User: Which surface of the DUF1232 domain-containing protein from Flavobacteriaceae does this minibinder cover?

Target: MNKYTGFDYSQLLEDNTSSYKGKHEIVITNAKHIFDLMIKILDDPELTLEYRKKLLSVIGYFILPKDLYPEDEYGAIGYVDDILASLKVIKEIEESPLVSPLDGLWNGKLPLDELLNRHYENLRNDYSDLFYELIEYLGLN

Starting binder: MRTKKQKKQIISLLRFLLDLVDKYIKEAREKIKENKENNDPDDDDEDEELEDDLEDLLEIKKMLKELRKIVLEEIEEEE

The two are predicted to dock like this:
């Protein structure tokens, strides 16, 4: 059994986002939990290769050096694109009849349904140009 | 700028992801091999999709390996 699960990086996300105050606070402060959910979904042996690829691309994007929204200048806001890409993929998986329900894997600060169907949409609407550029860049259409 | 601790946290994640991608690649290759041995015409469309998926996984692996190299070099330069 592999002891290295990626949760060390999860602590990095919590350190960088959990104190954020401002617009979209509820979504941004859940960055750690969103990341943790993706790691747990990847552990599902029944997950389709399509979703495996999408999740890997999004997680890889989390760790890329980012010139557009450097954390030193933007703080927790620098994670908005990572969060949007993550939630886009998570919502696709949650709506798929081919994948197990995600509620049992989610341990965030609010119900997953509320995150995906209210707060994600609000964030996406505020950053819609960024969102569509990002989806094209990562091949998440 | 990321700290040395943060870079080590990223390396841990990259090692996990690379192991996982290798598992996915192995599974895809085994499925393609099984489909070819069965010579089932219904599998031809699945085989093309699996080959494309395998190519994508190999590109993802290449990207993750390059990122690991960069981060490891940054850690060594700070020591």
């Amino acid at each position: 059994m592999n002891k290295y699960t990626g949760f060390d990086y999860s602590q990095l996300l919590e350190d960088n986002t959990s104190s954020y105050k401002g617009k979209h606070e509820i979504v941004i402060t859940n960055a750690k939990h969103i990341f943790d959910l993706m790691i747990k979904i990847l552990d599902d042996p029944e997950l389709t290769l399509e979703y495996r690829k999408k999740l890997l691309s999004v997680i890889g994007y989390f760790i890329l050096p980012k010139d557009l929204y450097p954390e030193d200048e933007y703080g927790a806001i620098g994670y908005v694109d990572d969060i949007l890409a993550s939630l886009k993929v998570i919502k696709e998986i949650e709506e798929s009849p081919l994948v197990s329900p995600l509620d049992g894997l989610w341990n965030g600060k609010l119900p997953l349904d509320e995150l995906l169907n209210r707060h994600y949409e609000n964030l996406r609407n505020d950053y819609s140009d960024l969102f569509y550029e990002l989806i094209e860049y990562l091949g998440l259409n | 700028m990321r700290t040395k601790k943060q870079k080590k946290q990223i390396i841990s994640l990259l090692r996990f992801l690379l192991d996982l991608v290798d598992k996915y690649i192995k599974e895809a290759r085994e499925k393609i091999k099984e489909n070819k041995e069965n010579n089932d015409p219904d599998d031809d469309d699945e085989d093309e999709e699996l080959e494309d998926d395998l190519e994508d996984l190999l590109e993802i692996k290449k990207m993750l390996k390059e990122l690991r190299k960069i981060v490891l070099e940054e850690i060594e330069e700070e020591e």

Expert: Its two helices cover a largely hydrophobic surface including the target's Tyr9, Phe35, Leu56, Ile59 and Ile63, bordered by an N-terminal loop and the charged Arg52 and Lys53. All structures and binding outcomes here are computed, not measured.

User: What does Gln9Asn + Leu67Tyr do to the starting baseline?

Expert: It is predicted to be strongly deleterious. The shorter Asn9 loses glutamine's hydrogen bond to the backbone of target Asp8 and its contact with target Leu12. Tyr67, on the second helix, keeps target Leu64 but loses Ile63. Either replacement could be responsible.

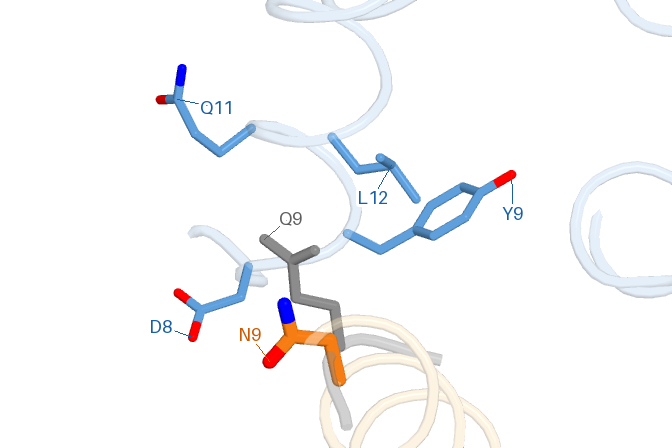
Gln9Asn near target Asp8 and Leu12, with the old side chain gray, the new one orange and target residues blue. Each close-up shows one of several predicted models, with close polar atoms joined by dashes; the text follows the consensus of the predictions, so the two can differ.

User: And Leu14Val + Phe16Leu?

Expert: This variant is a poorer predicted binder. Both first-helix side chains shrink: Val14 only grazes target Ile63, and Leu16 keeps target Tyr4 but loses Ile39. Thinner hydrophobic packing is a plausible cause.

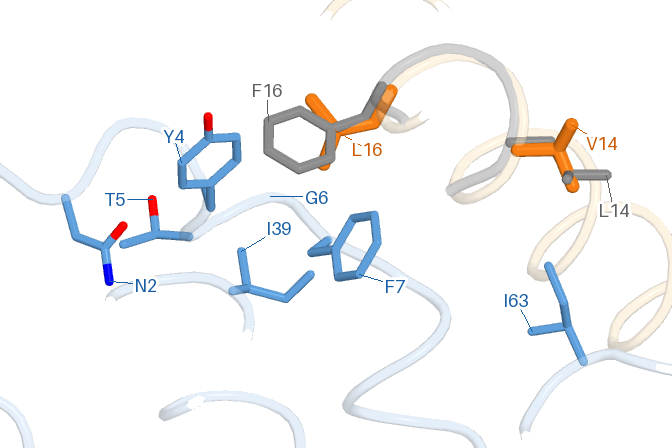
Leu14Val + Phe16Leu near target Tyr4, Ile39 and Ile63.

User: What about Gln9Asn + Met63Glu?

Expert: It underperforms in silico. Asn9 again gives up the hydrogen bond to target Asp8 and the contact with Leu12, while binder Leu13 leaves target Ile59. Binder position 63 has no stable contact either way, so suspicion falls on Asn9.

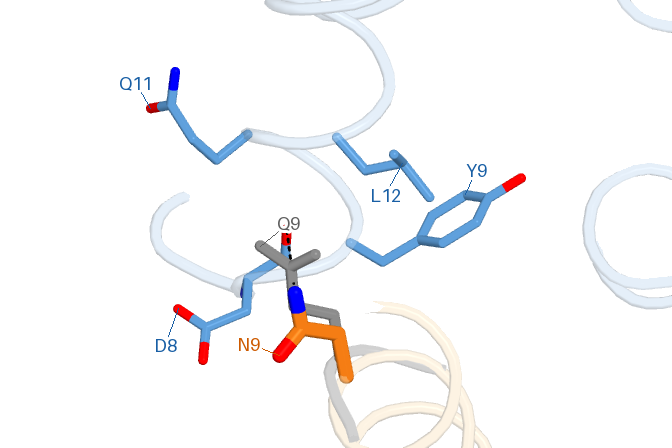
Gln9Asn beside target Asp8, Tyr9 and Leu12.

User: How does Phe16Val + Leu64Phe fare?

Expert: The pair is predicted to be neutral. Val16 retains target Tyr4 but loses Ile39, while Phe64 reaches target Leu56 from a previously unengaged position. A gain may offset a loss, or both may matter little.

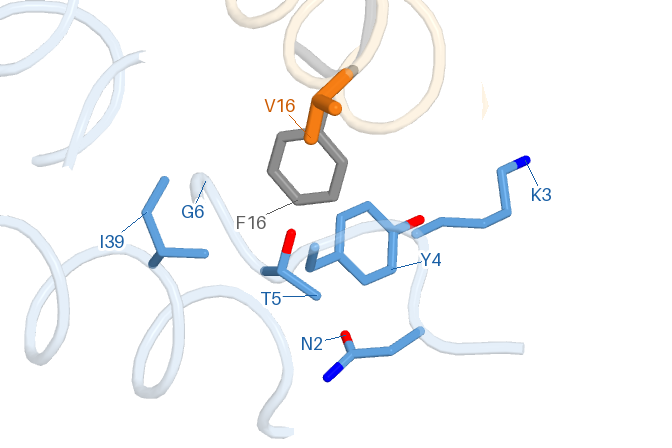
Phe16Val near target Tyr4 and Ile39.

User: And Val21Ala + Met63Glu?

Expert: This variant is expected to enhance affinity and becomes the baseline. Ala21 largely withdraws from target Leu56, which binder Leu17 now meets, and binder Leu57 loosens from target Leu49. Glu63 has no lasting contact. A smaller residue at 21 may let the helix settle, though neither replacement is tested alone.

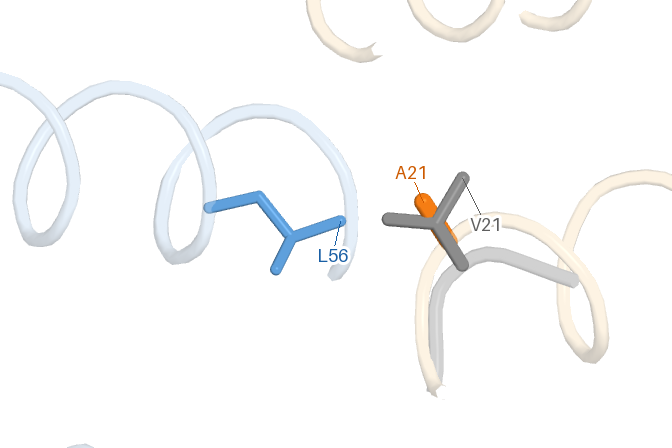
Val21Ala beside target Leu56.

User: What does Ser12Trp + Tyr24Met do on that baseline?

Expert: It is predicted to be very harmful. Trp12 rests against target Phe7, which serine only brushed, but Met24 loses tyrosine's hydrogen bond to the backbone of target Leu42. Binder Ile10 and Leu13 also lose target Ile63 and Phe35, respectively, suggesting that the first helix sits less well.

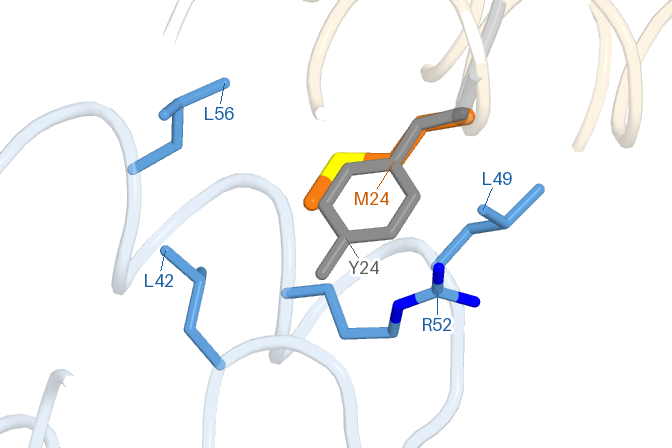
Tyr24Met among target Leu42, Leu49, Arg52 and Leu56.

User: How about Arg2Leu + Asp53Ile?

Expert: It is predicted to be harmless, although the binder shifts. Leu2 trades a hydrogen bond to the backbone of target Ile63 for contact with Leu12. Ile53 gives up the salt bridge to target Lys53 but still touches it and Leu49, adding Glu50.

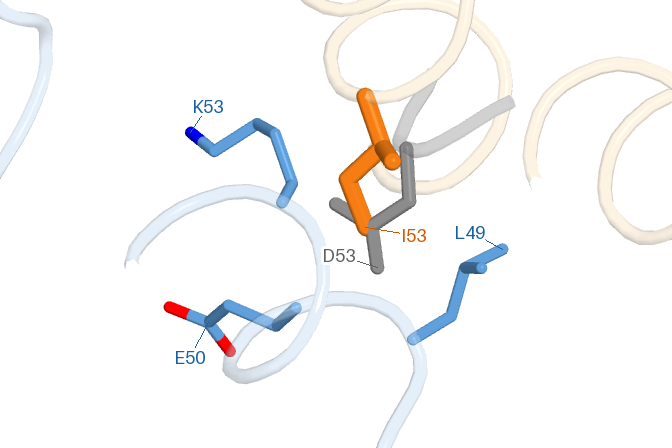
Asp53Ile near target Leu49, Glu50 and Lys53.

User: And Leu17Tyr + Leu64Phe?

Expert: This is a far poorer predicted binder, with no reliable placement on the target. Binder Leu17 lies against target Leu56 and Ile59 in the baseline, where a larger ring bearing a hydroxyl may not fit. Phe64 was tolerated earlier, making Tyr17 the likelier cause.

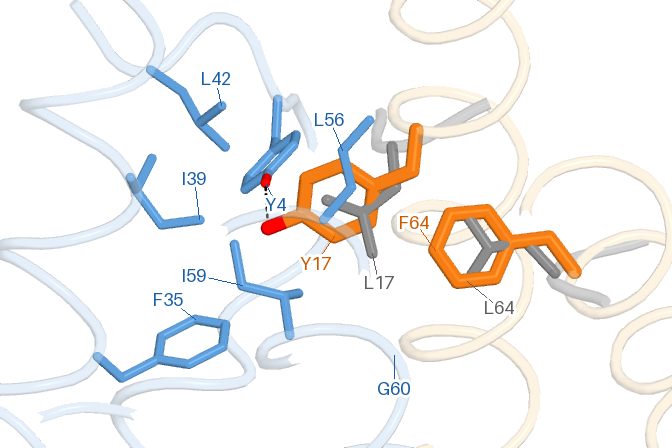
Leu17Tyr + Leu64Phe with target Leu56, Ile59 and Gly60.

User: What happens with Ser12Ala + Leu57Phe?

Expert: It is expected to reduce affinity. Ala12 meets target Tyr4, and Phe57 spreads across target Leu49, Arg52, Lys53 and Leu56, where leucine made only glancing contact. However, binder Asp53 and Ile60 lose packing, so the ring may displace its neighbours.

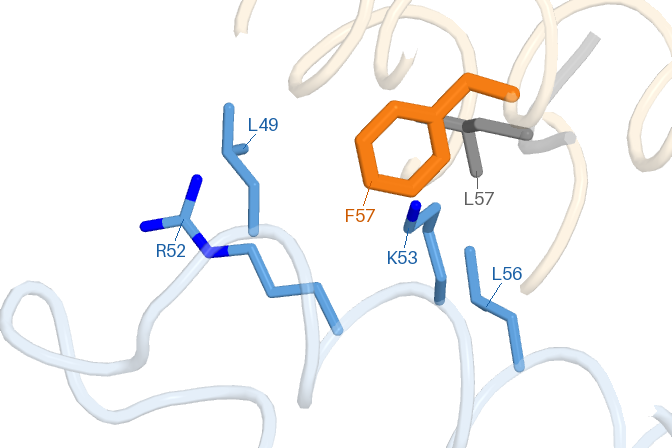
Leu57Phe among target Leu49, Arg52, Lys53 and Leu56.

User: And Leu13Ala + Asp53Gln?

Expert: The variant underperforms badly in silico. Ala13 keeps target Tyr9 and Ile63 but cannot reach Phe35 or Ile59, probably leaving a hydrophobic gap. Gln53 exchanges the salt bridge for a hydrogen bond to the backbone of target Glu50, and binder Glu49 approaches that same acidic residue, possibly adding repulsion.

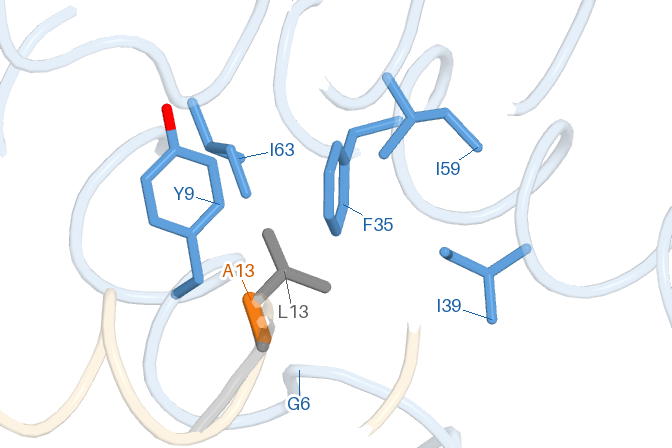
Leu13Ala among target Tyr9, Phe35, Ile59 and Ile63.

User: What about Leu64Gln + Leu67Ile?

Expert: These replacements are predicted to be deleterious. Gln64 gains a hydrogen bond to the backbone of target Leu56, but Ile67 loses target Ile63. The new bond may not repay the cost of burying a polar amide.

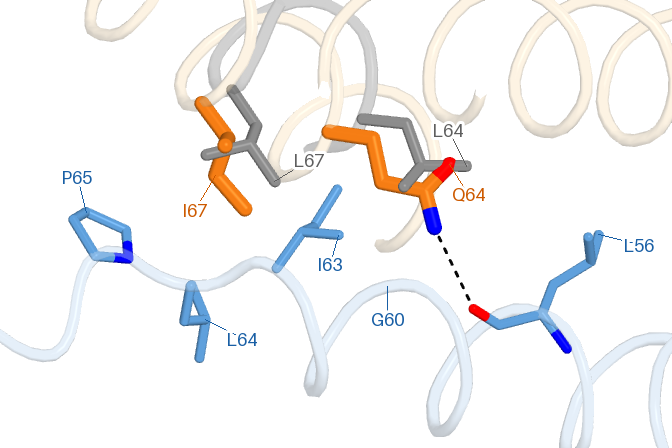
Leu64Gln + Leu67Ile near target Leu56, Gly60, Ile63 and Leu64.

User: How does Arg2Lys + Gln9Met compare?

Expert: Predicted affinity is about unchanged. Lys2 leaves target Ile63 for a backbone hydrogen bond with Lys66 and a salt bridge with Asp67. Met9 touches target Asp8 without hydrogen bonding, so that bond is either dispensable or compensated here.

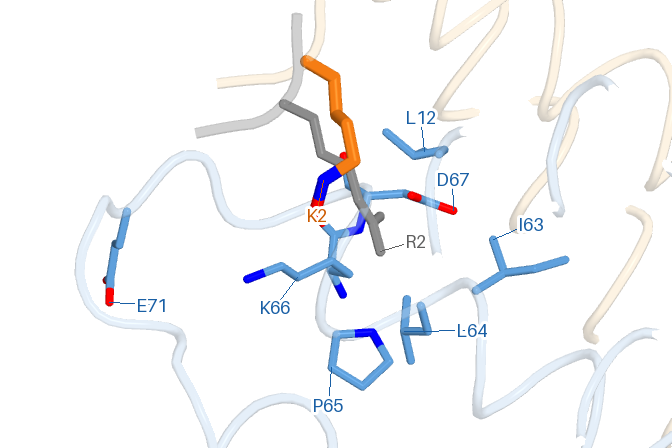
Arg2Lys near target Ile63, Lys66 and Asp67.

User: And Gln9Asn + Phe16Ile?

Expert: Together they are expected to reduce affinity sharply. Asn9 loses the hydrogen bond to target Asp8, while Ile16 keeps target Tyr4 but loses Phe7 and Ile39. Weakening both holds on the target's N-terminal loop may compound the cost.

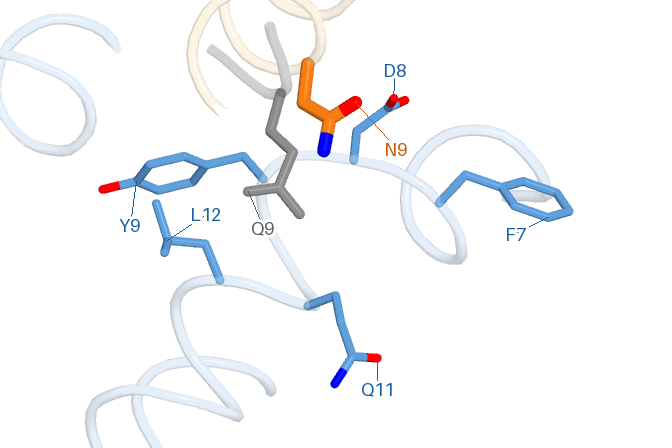
Gln9Asn beside target Phe7, Asp8 and Leu12.

User: What does Asp53Ile + Leu64Phe do?

Expert: It is predicted to be beneficial and becomes the baseline. Ile53 lies against target Leu49, Glu50 and Lys53 without the former salt bridge. Phe64 covers target Leu56 and Gly60, where leucine only skimmed the glycine, whose lack of a side chain plausibly leaves room for a ring. Each replacement appeared earlier in a neutral pair, so neither earns sole credit.

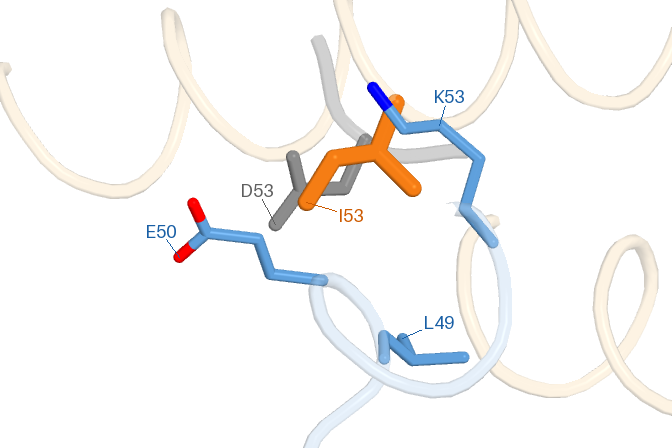
Asp53Ile beside target Leu49, Glu50 and Lys53.

User: From there, what about Gln9Asn + Glu49Leu?

Expert: The combination is predicted to be harmful. Asn9 still touches target Asp8 but loses the hydrogen bond, along with Phe7 and Leu12. Binder position 49 stays unengaged, which again points to asparagine's shorter reach.

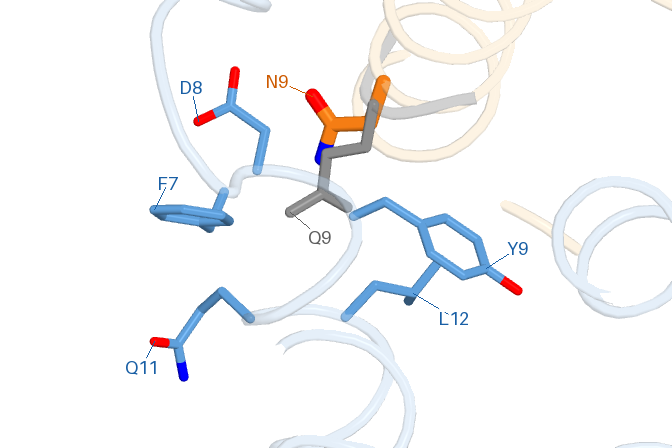
Gln9Asn near target Phe7, Asp8 and Leu12.

User: And Arg2Gln + Gln6His?

Expert: It is a poorer predicted binder. Gln2 loses arginine's faint contacts with target Phe62 and Ile63, while His6 keeps target Leu12. Those changes explain little, though binder Leu13 and Leu17 also lose target Ile59 and Leu56, respectively.

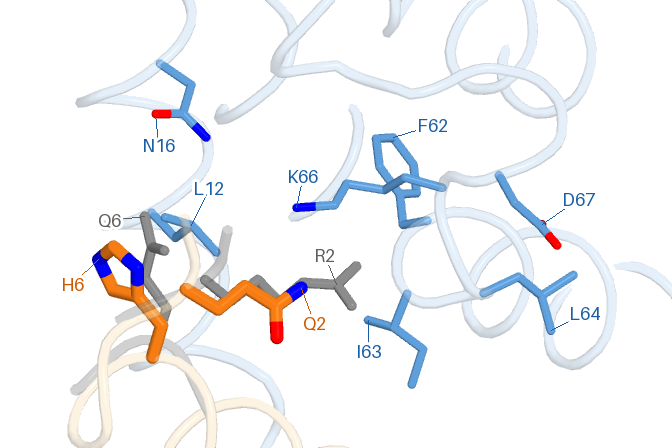
Arg2Gln + Gln6His near target Leu12, Phe62 and Ile63.

User: How does Tyr24His + Glu27Met fare?

Expert: This variant is predicted to be neutral. His24 preserves contact with target Arg52 and Leu56 and adds a hydrogen bond to that arginine. Met27 keeps target Leu49 and replaces the Arg52 salt bridge with packing, so one polar interaction may substitute for another.

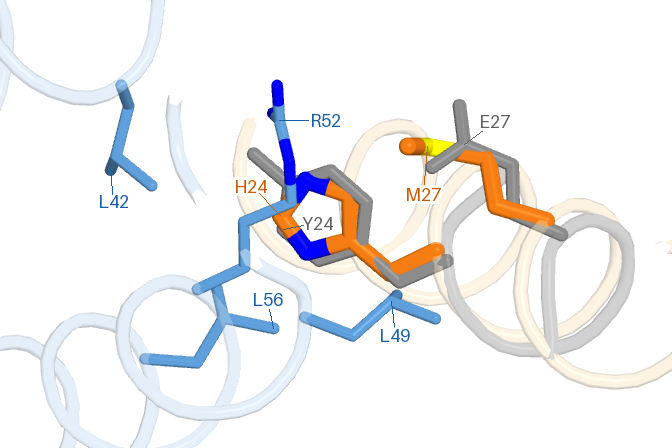
Tyr24His + Glu27Met near target Leu49, Arg52 and Leu56.

User: Which design is best overall, and what does this target want?

Expert: The best carries Val21Ala + Asp53Ile + Met63Glu + Leu64Phe and outperforms the start in silico, with a confidently modelled interface.

Final binder: MRTKKQKKQIISLLRFLLDLADKYIKEAREKIKENKENNDPDDDDEDEELEDILEDLLEIKKEFKELRKIVLEEIEEEE

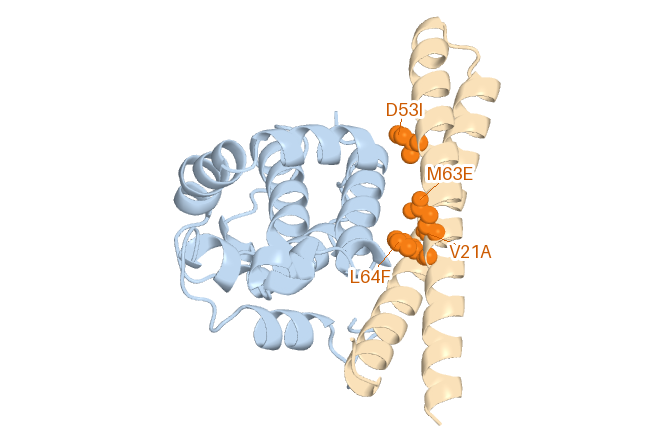
The final complex, with the target pale blue, the binder pale orange and side chains that differ from the start as orange spheres.

The predictions favor an aliphatic core of binder Ile10, Leu13, Leu14, Leu17 and Leu67 over the target's Tyr9, Phe35, Leu56, Ile59 and Ile63. Around it, they favor a small residue at binder position 21, introduced with Glu63, and hydrophobic Ile53 together with aromatic Phe64. Binder position 9 seems to need a long side chain beside target Asp8. Binder Glu27 and Asp56 pair with target Arg52 and Lys53, although the Glu27 salt bridge appears replaceable.

Because replacements come in pairs, what to avoid is an inference: the predictions disfavor asparagine at binder position 9, smaller side chains at 13 or 14, aromatic rings at 17 or 57, and replacements at 67 that give up target Ile63.